The surface this binder covers on a DUF211 domain-containing protein from Gammaproteobacteria is the edge of a β-sheet and part of a neighboring helix, where nonpolar and charged side chains lie close together. All structures here, and every rise or fall in binding, come from computation and have not been checked by measurement.

The target sequence: MTHIKRLLLDILKPHHPDVIDFSKALARTGNCQVRLTVAEIDARTETLQVEIKGDSIDYEQIQAAIAEMGASIHSIDVVEVEHNAADRD

The starting design, a 90-residue minibinder: MSAAARARRLARRLKRRARRLAAVNPEWGRPLTAAELEFYIEQAARVLAEYPGAYPILYIASVYENLLEVGGRWYLIERDGTITELPPDQ

Backbone model:
């Protein structure tokens, strides 16, 4: 089984929700750790670099949560995975 | 140069290429869908079988071509499923 352990995303977000609420929502939804850096603030939007770490990140779930908050994923830059062929219950 | 530093340099070249091509075909610049990301992870998993315990990194440049670093080696993974090991002195 191959699991996503880390994502590095470039996200375009409206000013609301603020970055604290945005980060909390992502961390809760994905059961993950979120590290967020504000790279640029414009009149209507904020450009963020978001690092998400977890044991098995569900990208579709993360993507949906971001979209629900009115933000968009501008790019996926890095995906770190773990493969464990012996991962059997 | 470390394997990770070389991989980041190669990944930046692929990203610049994708940005240039996006000027003509916007598909080069759009973010991957969840299904497309899953496809590339599954391709990477096939290479990972050769490297038990290795720490793989997939660098995303475009929907068409992406870079996998694992076990001190680098692979180009293309949208059609082609996987090409890159030479160590690139």

The binder's first strand pairs with the target's sheet through backbone hydrogen bonds to target D77 and V79. Its second helix lies across the sheet and the target's helix, and its first helix reaches in alongside. Each round makes one or two swaps in the working design, meaning the best design so far.

## Round 1: Y55R

What happens when Y55R puts arginine in the loop before the binder's first strand? Predicted binding is stronger, and the swap enters the working design. The tyrosine rests against target E80 and hydrogen-bonds to it, whereas arginine forms a salt bridge with E80 and also touches target K5. Next door, binder P56 gains a backbone hydrogen bond with target V81. A polar side chain probably suits this charged patch better than a large ring does.

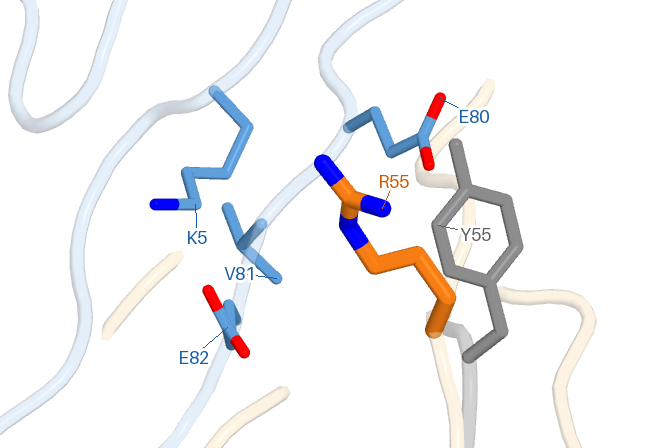
Y55R near target K5, E80, V81 and E82, with the old side chain gray, the new one orange and the target's residues blue. Here and below, any dashes link polar atoms that lie close in one sampled model; a bond that most other predictions lack is treated as absent in the text.

## Round 2: K15L

How does the binder's first helix take K15L? The swap is predicted to be very harmful, so lysine stays. K15 forms a salt bridge with target D77, and with leucine there the binder has no reliable placement on the target. An uncharged side chain cannot pair with aspartate, which is the likely cause.

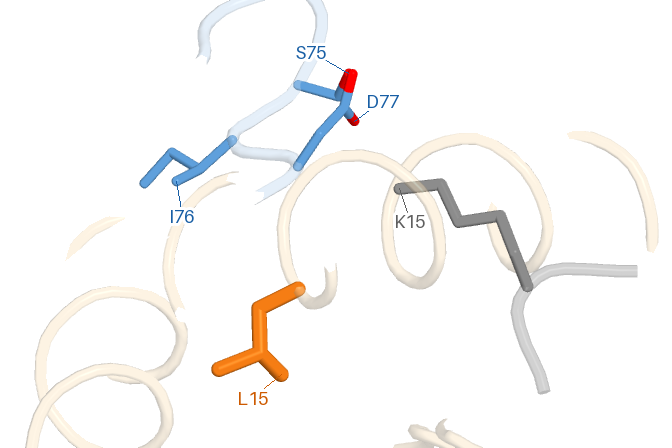
K15L, laid onto the earlier design's pose, near target S75, I76 and D77.

## Round 3: L37W

What does a larger nonpolar side chain, L37W, do in the binder's second helix? Computed binding goes down sharply. Leucine sits against Y59 of the target's helix, while the tryptophan variant yields no trustworthy complex. The double ring may be too bulky for the space between the two helices.

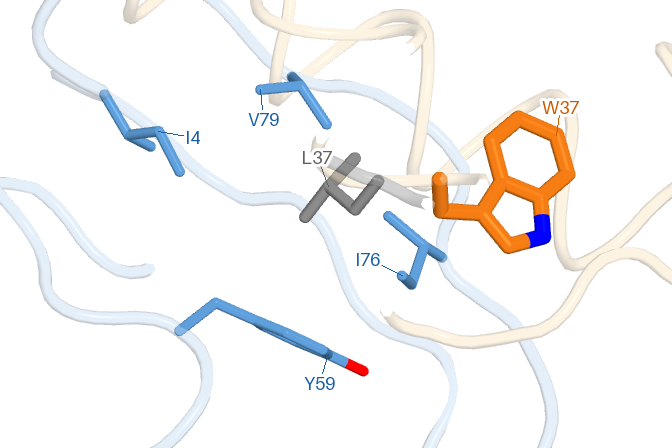
L37W, laid onto the earlier design's pose, near target I4, Y59, I76 and V79.

## Round 4: R55K

Does it matter if R55K exchanges one positive side chain for another in the binder's loop? The swap is predicted to be harmless but no real gain, so R55 stays. Lysine keeps none of arginine's contacts with target K5 and E80, and binder P56 loses its hydrogen bond to target V81. Neither that bond nor the salt bridge seems essential.

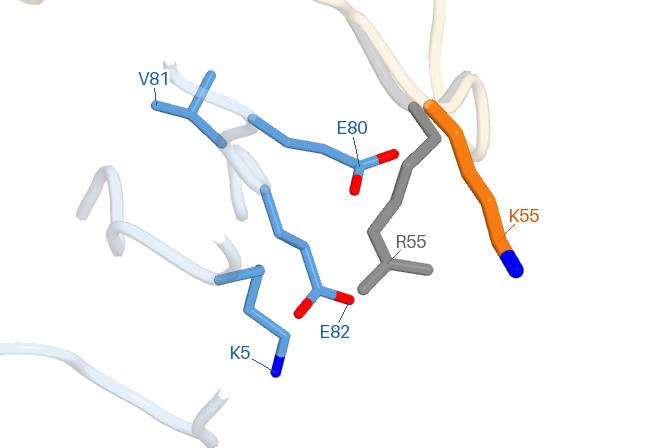
R55K beside target K5, E80, V81 and E82.

## Round 5: A45Y

What follows when A45Y places a ring farther along the binder's second helix? Predicted binding is much weaker. Alanine only grazes target T2, whereas tyrosine lies against target H83 and hydrogen-bonds to it, and binder R55 gains a salt bridge with target E82. These added contacts do not explain the loss, though fitting in the ring may carry a cost.

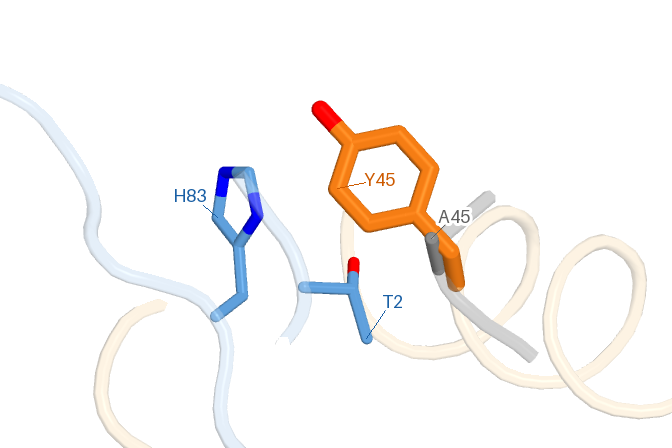
A45Y with target T2 and H83.

## Round 6: R55F

How does R55F, a ring with no polar group, fare in the binder's loop? Computed binding goes down. Arginine's contacts with target K5 and E80 disappear, phenylalanine finds no lasting partner, and the bond from binder P56 to target V81 is lost. Lysine gives up the same contacts without penalty, so the trouble may be an oily group in charged surroundings.

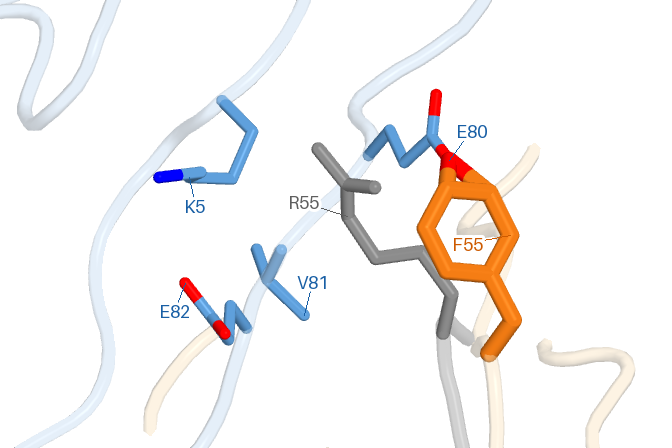
R55F near target K5, E80, V81 and E82.

## Round 7: K15A+L37S

What if K15A+L37S shortens a side chain in each of the binder's first two helices? The pair is predicted to be very harmful. The binder no longer settles convincingly on the target, where K15 had paired with target D77 and L37 had leaned on target Y59. Losing either the charge or the nonpolar surface could be responsible, and this round cannot separate them.

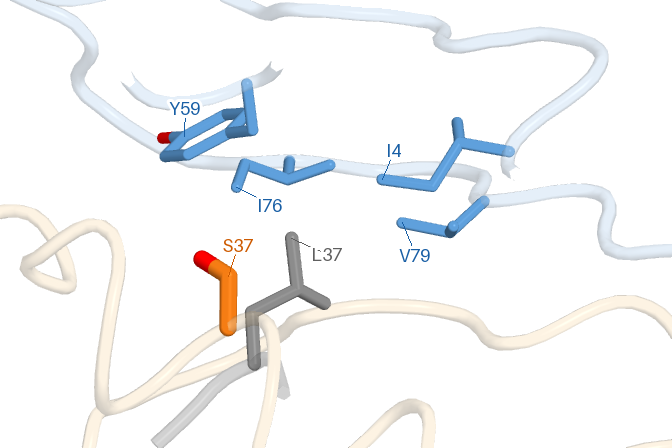
L37S with target I4, Y59, I76 and V79.

## Round 8: R55L

Where does R55L, nonpolar but without a ring, leave the binder? Predicted binding is weaker. Leucine makes no consistent contact in place of arginine's with target K5 and E80, and binder P56 again loses its bond to target V81. Together with phenylalanine, this suggests that large hydrophobic side chains suit the position poorly, aromatic or not.

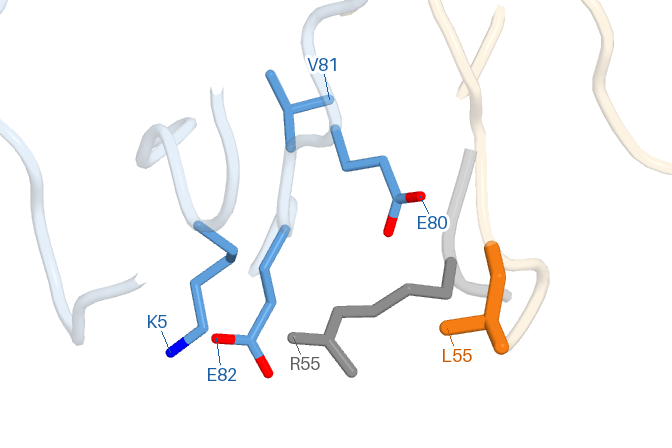
R55L beside target K5, E80, V81 and E82.

## Round 9: A34I

What comes of A34I, where the binder's second helix meets the target's helix? The swap is predicted to be harmful. Alanine touches target Y59 and E60. Isoleucine keeps both and reaches target Q63, while binder I41 picks up target V79. The contacts alone do not account for the drop, but a branched side chain may fit less comfortably between the helices.

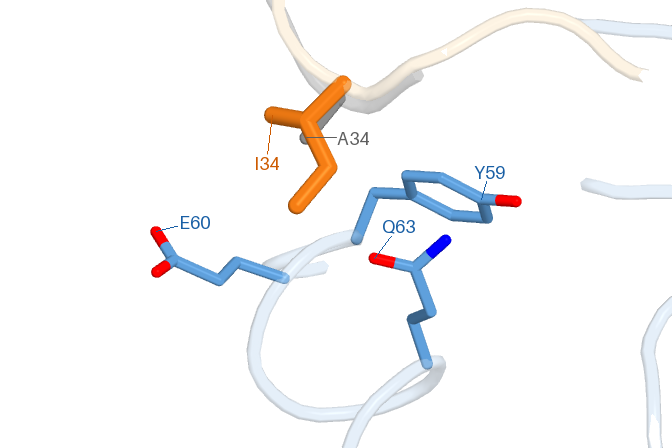
A34I with target Y59, E60 and Q63.

## Round 10: I60F

How does the binder's first strand respond to I60F? Computed binding goes up, and F60 joins R55 in the working design. Like isoleucine, phenylalanine lies against target I76 and V79 and makes a backbone hydrogen bond with target D77, though it loses the packing against D77. No new partner explains the gain, but the flat ring may cover the two nonpolar residues better.

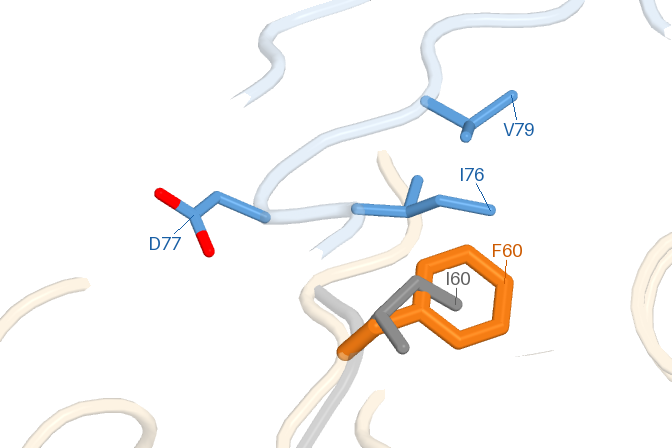
I60F with target I76, D77 and V79.

## Round 11: L37R

What happens when L37R brings a charge to the binder's second helix? Predicted binding is far weaker. In the working design, leucine nestles against target Y59 and I76, and with arginine no dependable arrangement of the two proteins emerges. Burying a charge against these largely nonpolar side chains is probably costly.

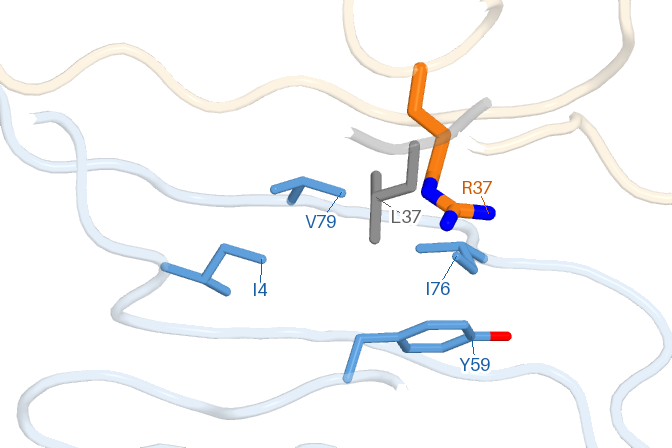
L37R near target I4, Y59, I76 and V79.

## Round 12: R55K+F60R

How do the binder's loop and first strand fare with R55K+F60R? Computed binding goes down steeply. K55 only brushes target E80 and V81, without arginine's salt bridge. R60 keeps the backbone bond to target D77 but gives up the ring's packing against target I76 and V79. Since R55K alone is predicted to be harmless in an earlier working design, F60R is the likelier cause.

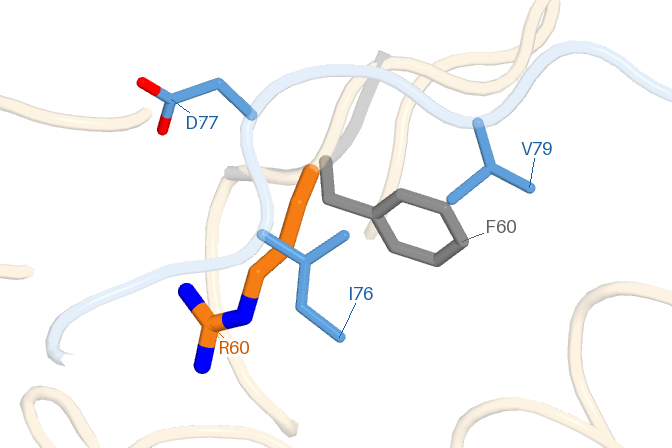
F60R with target I76, D77 and V79.

## Round 13: K15N

What does K15N, polar but neutral, do in the binder's first helix? It is predicted to be very harmful. Lysine's salt bridge with target D77 is no longer possible, and the binder's position becomes uncertain. Asparagine can form hydrogen bonds, yet it fares as leucine does, which suggests that this site needs lysine's charge, its reach or both.

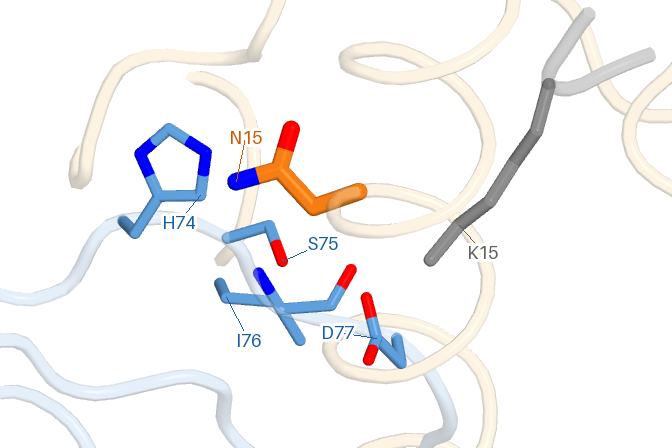
K15N, laid onto the earlier design's pose, near target H74, S75, I76 and D77.

## Round 14: L48A

What is the effect of trimming a side chain late in the binder's second helix with L48A? The swap is predicted to be helpful and is carried forward. Leucine rests on target H83, while alanine holds no steady contact in this round. Binder I41 gains packing against target V79 and binder F60 against target D77, while binder L58 loses its packing against V79. Less bulk may let the helix settle differently on the sheet.

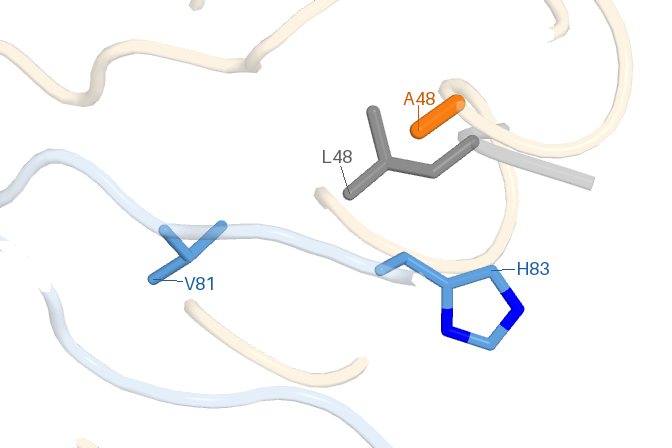
L48A near target V81 and H83.

## Round 15: E38R

What does reversing a charge on the binder's second helix with E38R bring? Predicted binding is about the same, and the working design keeps E38. Glutamate has no regular partner on the target, whereas arginine forms a salt bridge with target E60. Such a pair may barely repay the cost of pulling both charges away from water.

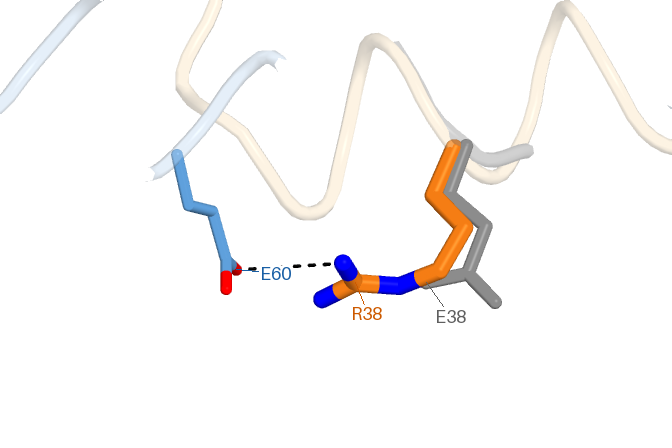
E38R with target E60.

## Round 16: F60Y

Does the single hydroxyl that F60Y adds to the binder's first strand make a difference? Computed binding goes down a long way. Tyrosine still meets target I76 and V79 and keeps the backbone bond to target D77, but no longer packs against D77. Binder L37 also loses target I76, and binder R55 no longer holds its charge near target K5. The hydroxyl plausibly disturbs a nonpolar cluster that offers it no partner.

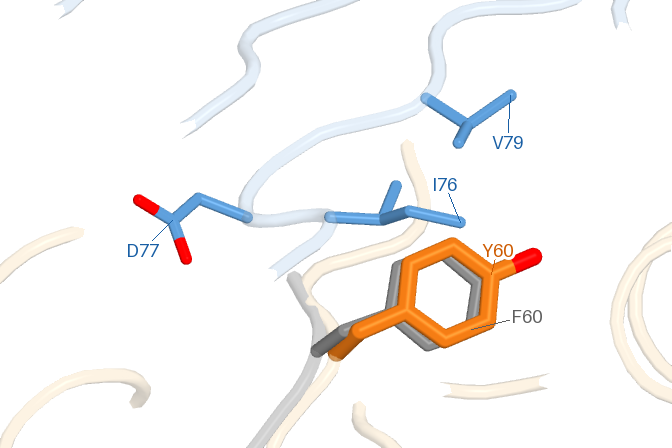
F60Y with target I76, D77 and V79.

## Round 17: R55T+Y59F

What results from R55T+Y59F, in the binder's loop and first strand? The pair is predicted to be harmless, with no clear gain, and is not kept. Threonine still touches target E80 but lacks arginine's salt bridges with target E80 and E82. It also removes a positive charge from beside target K5, which may offset that loss. Binder F59 lies against target V78 just as the tyrosine does. Neither swap's separate effect is known.

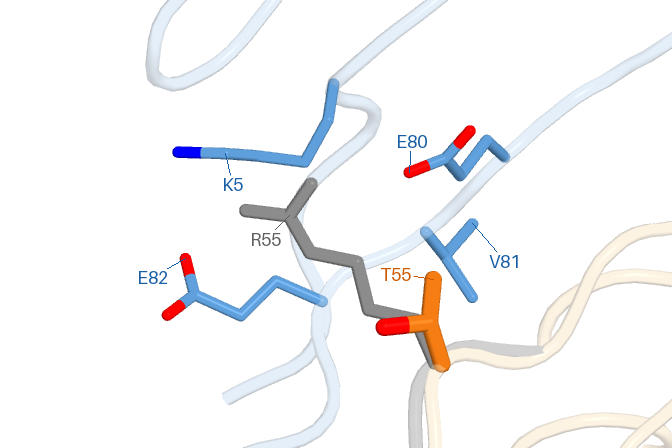
R55T near target K5, E80, V81 and E82.

## Round 18: R20E+W74V

What about R20E+W74V, in the binder's first helix and third strand? Predicted binding is stronger, and both swaps enter the working design. Neither position makes lasting contact with the target before or after, so the contacts offer no explanation. The swaps may act through the binder's own fold or overall charge, and neither can be credited alone.

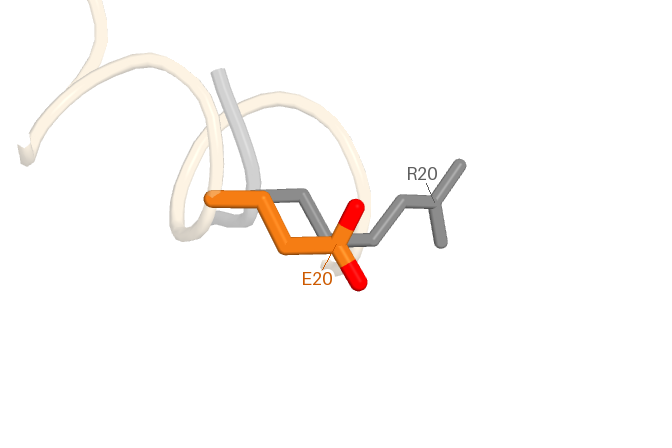
R20E, with no target residue close enough to be drawn.

## The resulting design

The best design overall carries R20E+L48A+Y55R+I60F+W74V. Its predicted binding is much stronger than that of the start, and its interface is modelled with confidence.

Its sequence: MSAAARARRLARRLKRRARELAAVNPEWGRPLTAAELEFYIEQAARVAAEYPGARPILYFASVYENLLEVGGRVYLIERDGTITELPPDQ

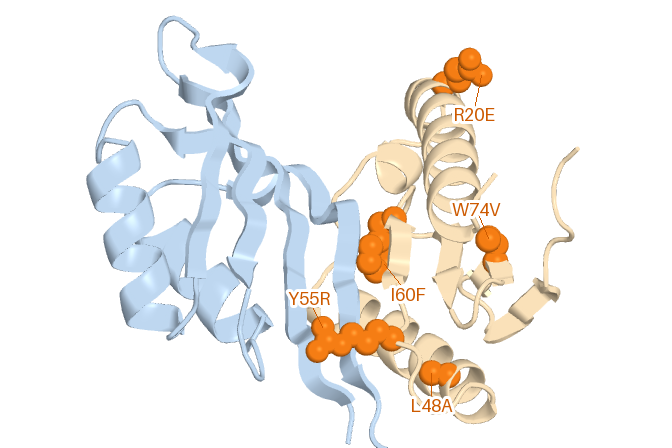
The whole final complex, with the target pale blue, the binder pale orange and the side chains that differ from the start as orange spheres.

The predictions favor a binder that extends the target's sheet, with backbone hydrogen bonds from binder P56, L58 and F60 to target V81, V79 and D77, respectively. Nonpolar side chains surround this pairing. Binder F60 covers target I76 and V79, binder L37 meets target Y59 and I76, and binder I41, which is never varied, spans target T2, I4, V79 and V81. Phenylalanine is the best residue tried at binder position 60, as is leucine at 37. Among charged contacts, lysine at binder position 15, opposite target D77, appears to matter most.

Elsewhere on the binder, the predictions favor alanine at 34, 45 and 48, the last two both touching target H83 in the final model. Position 55, beside target E80, does well with arginine or lysine, and threonine is tolerated in the company of Y59F. The changes to avoid are removing the charge at 15, putting tryptophan or arginine at 37, adding a hydroxyl or a charge at 60, placing a large hydrophobic group at 55, and enlarging those three alanines, even when the larger side chain makes more contacts in the model.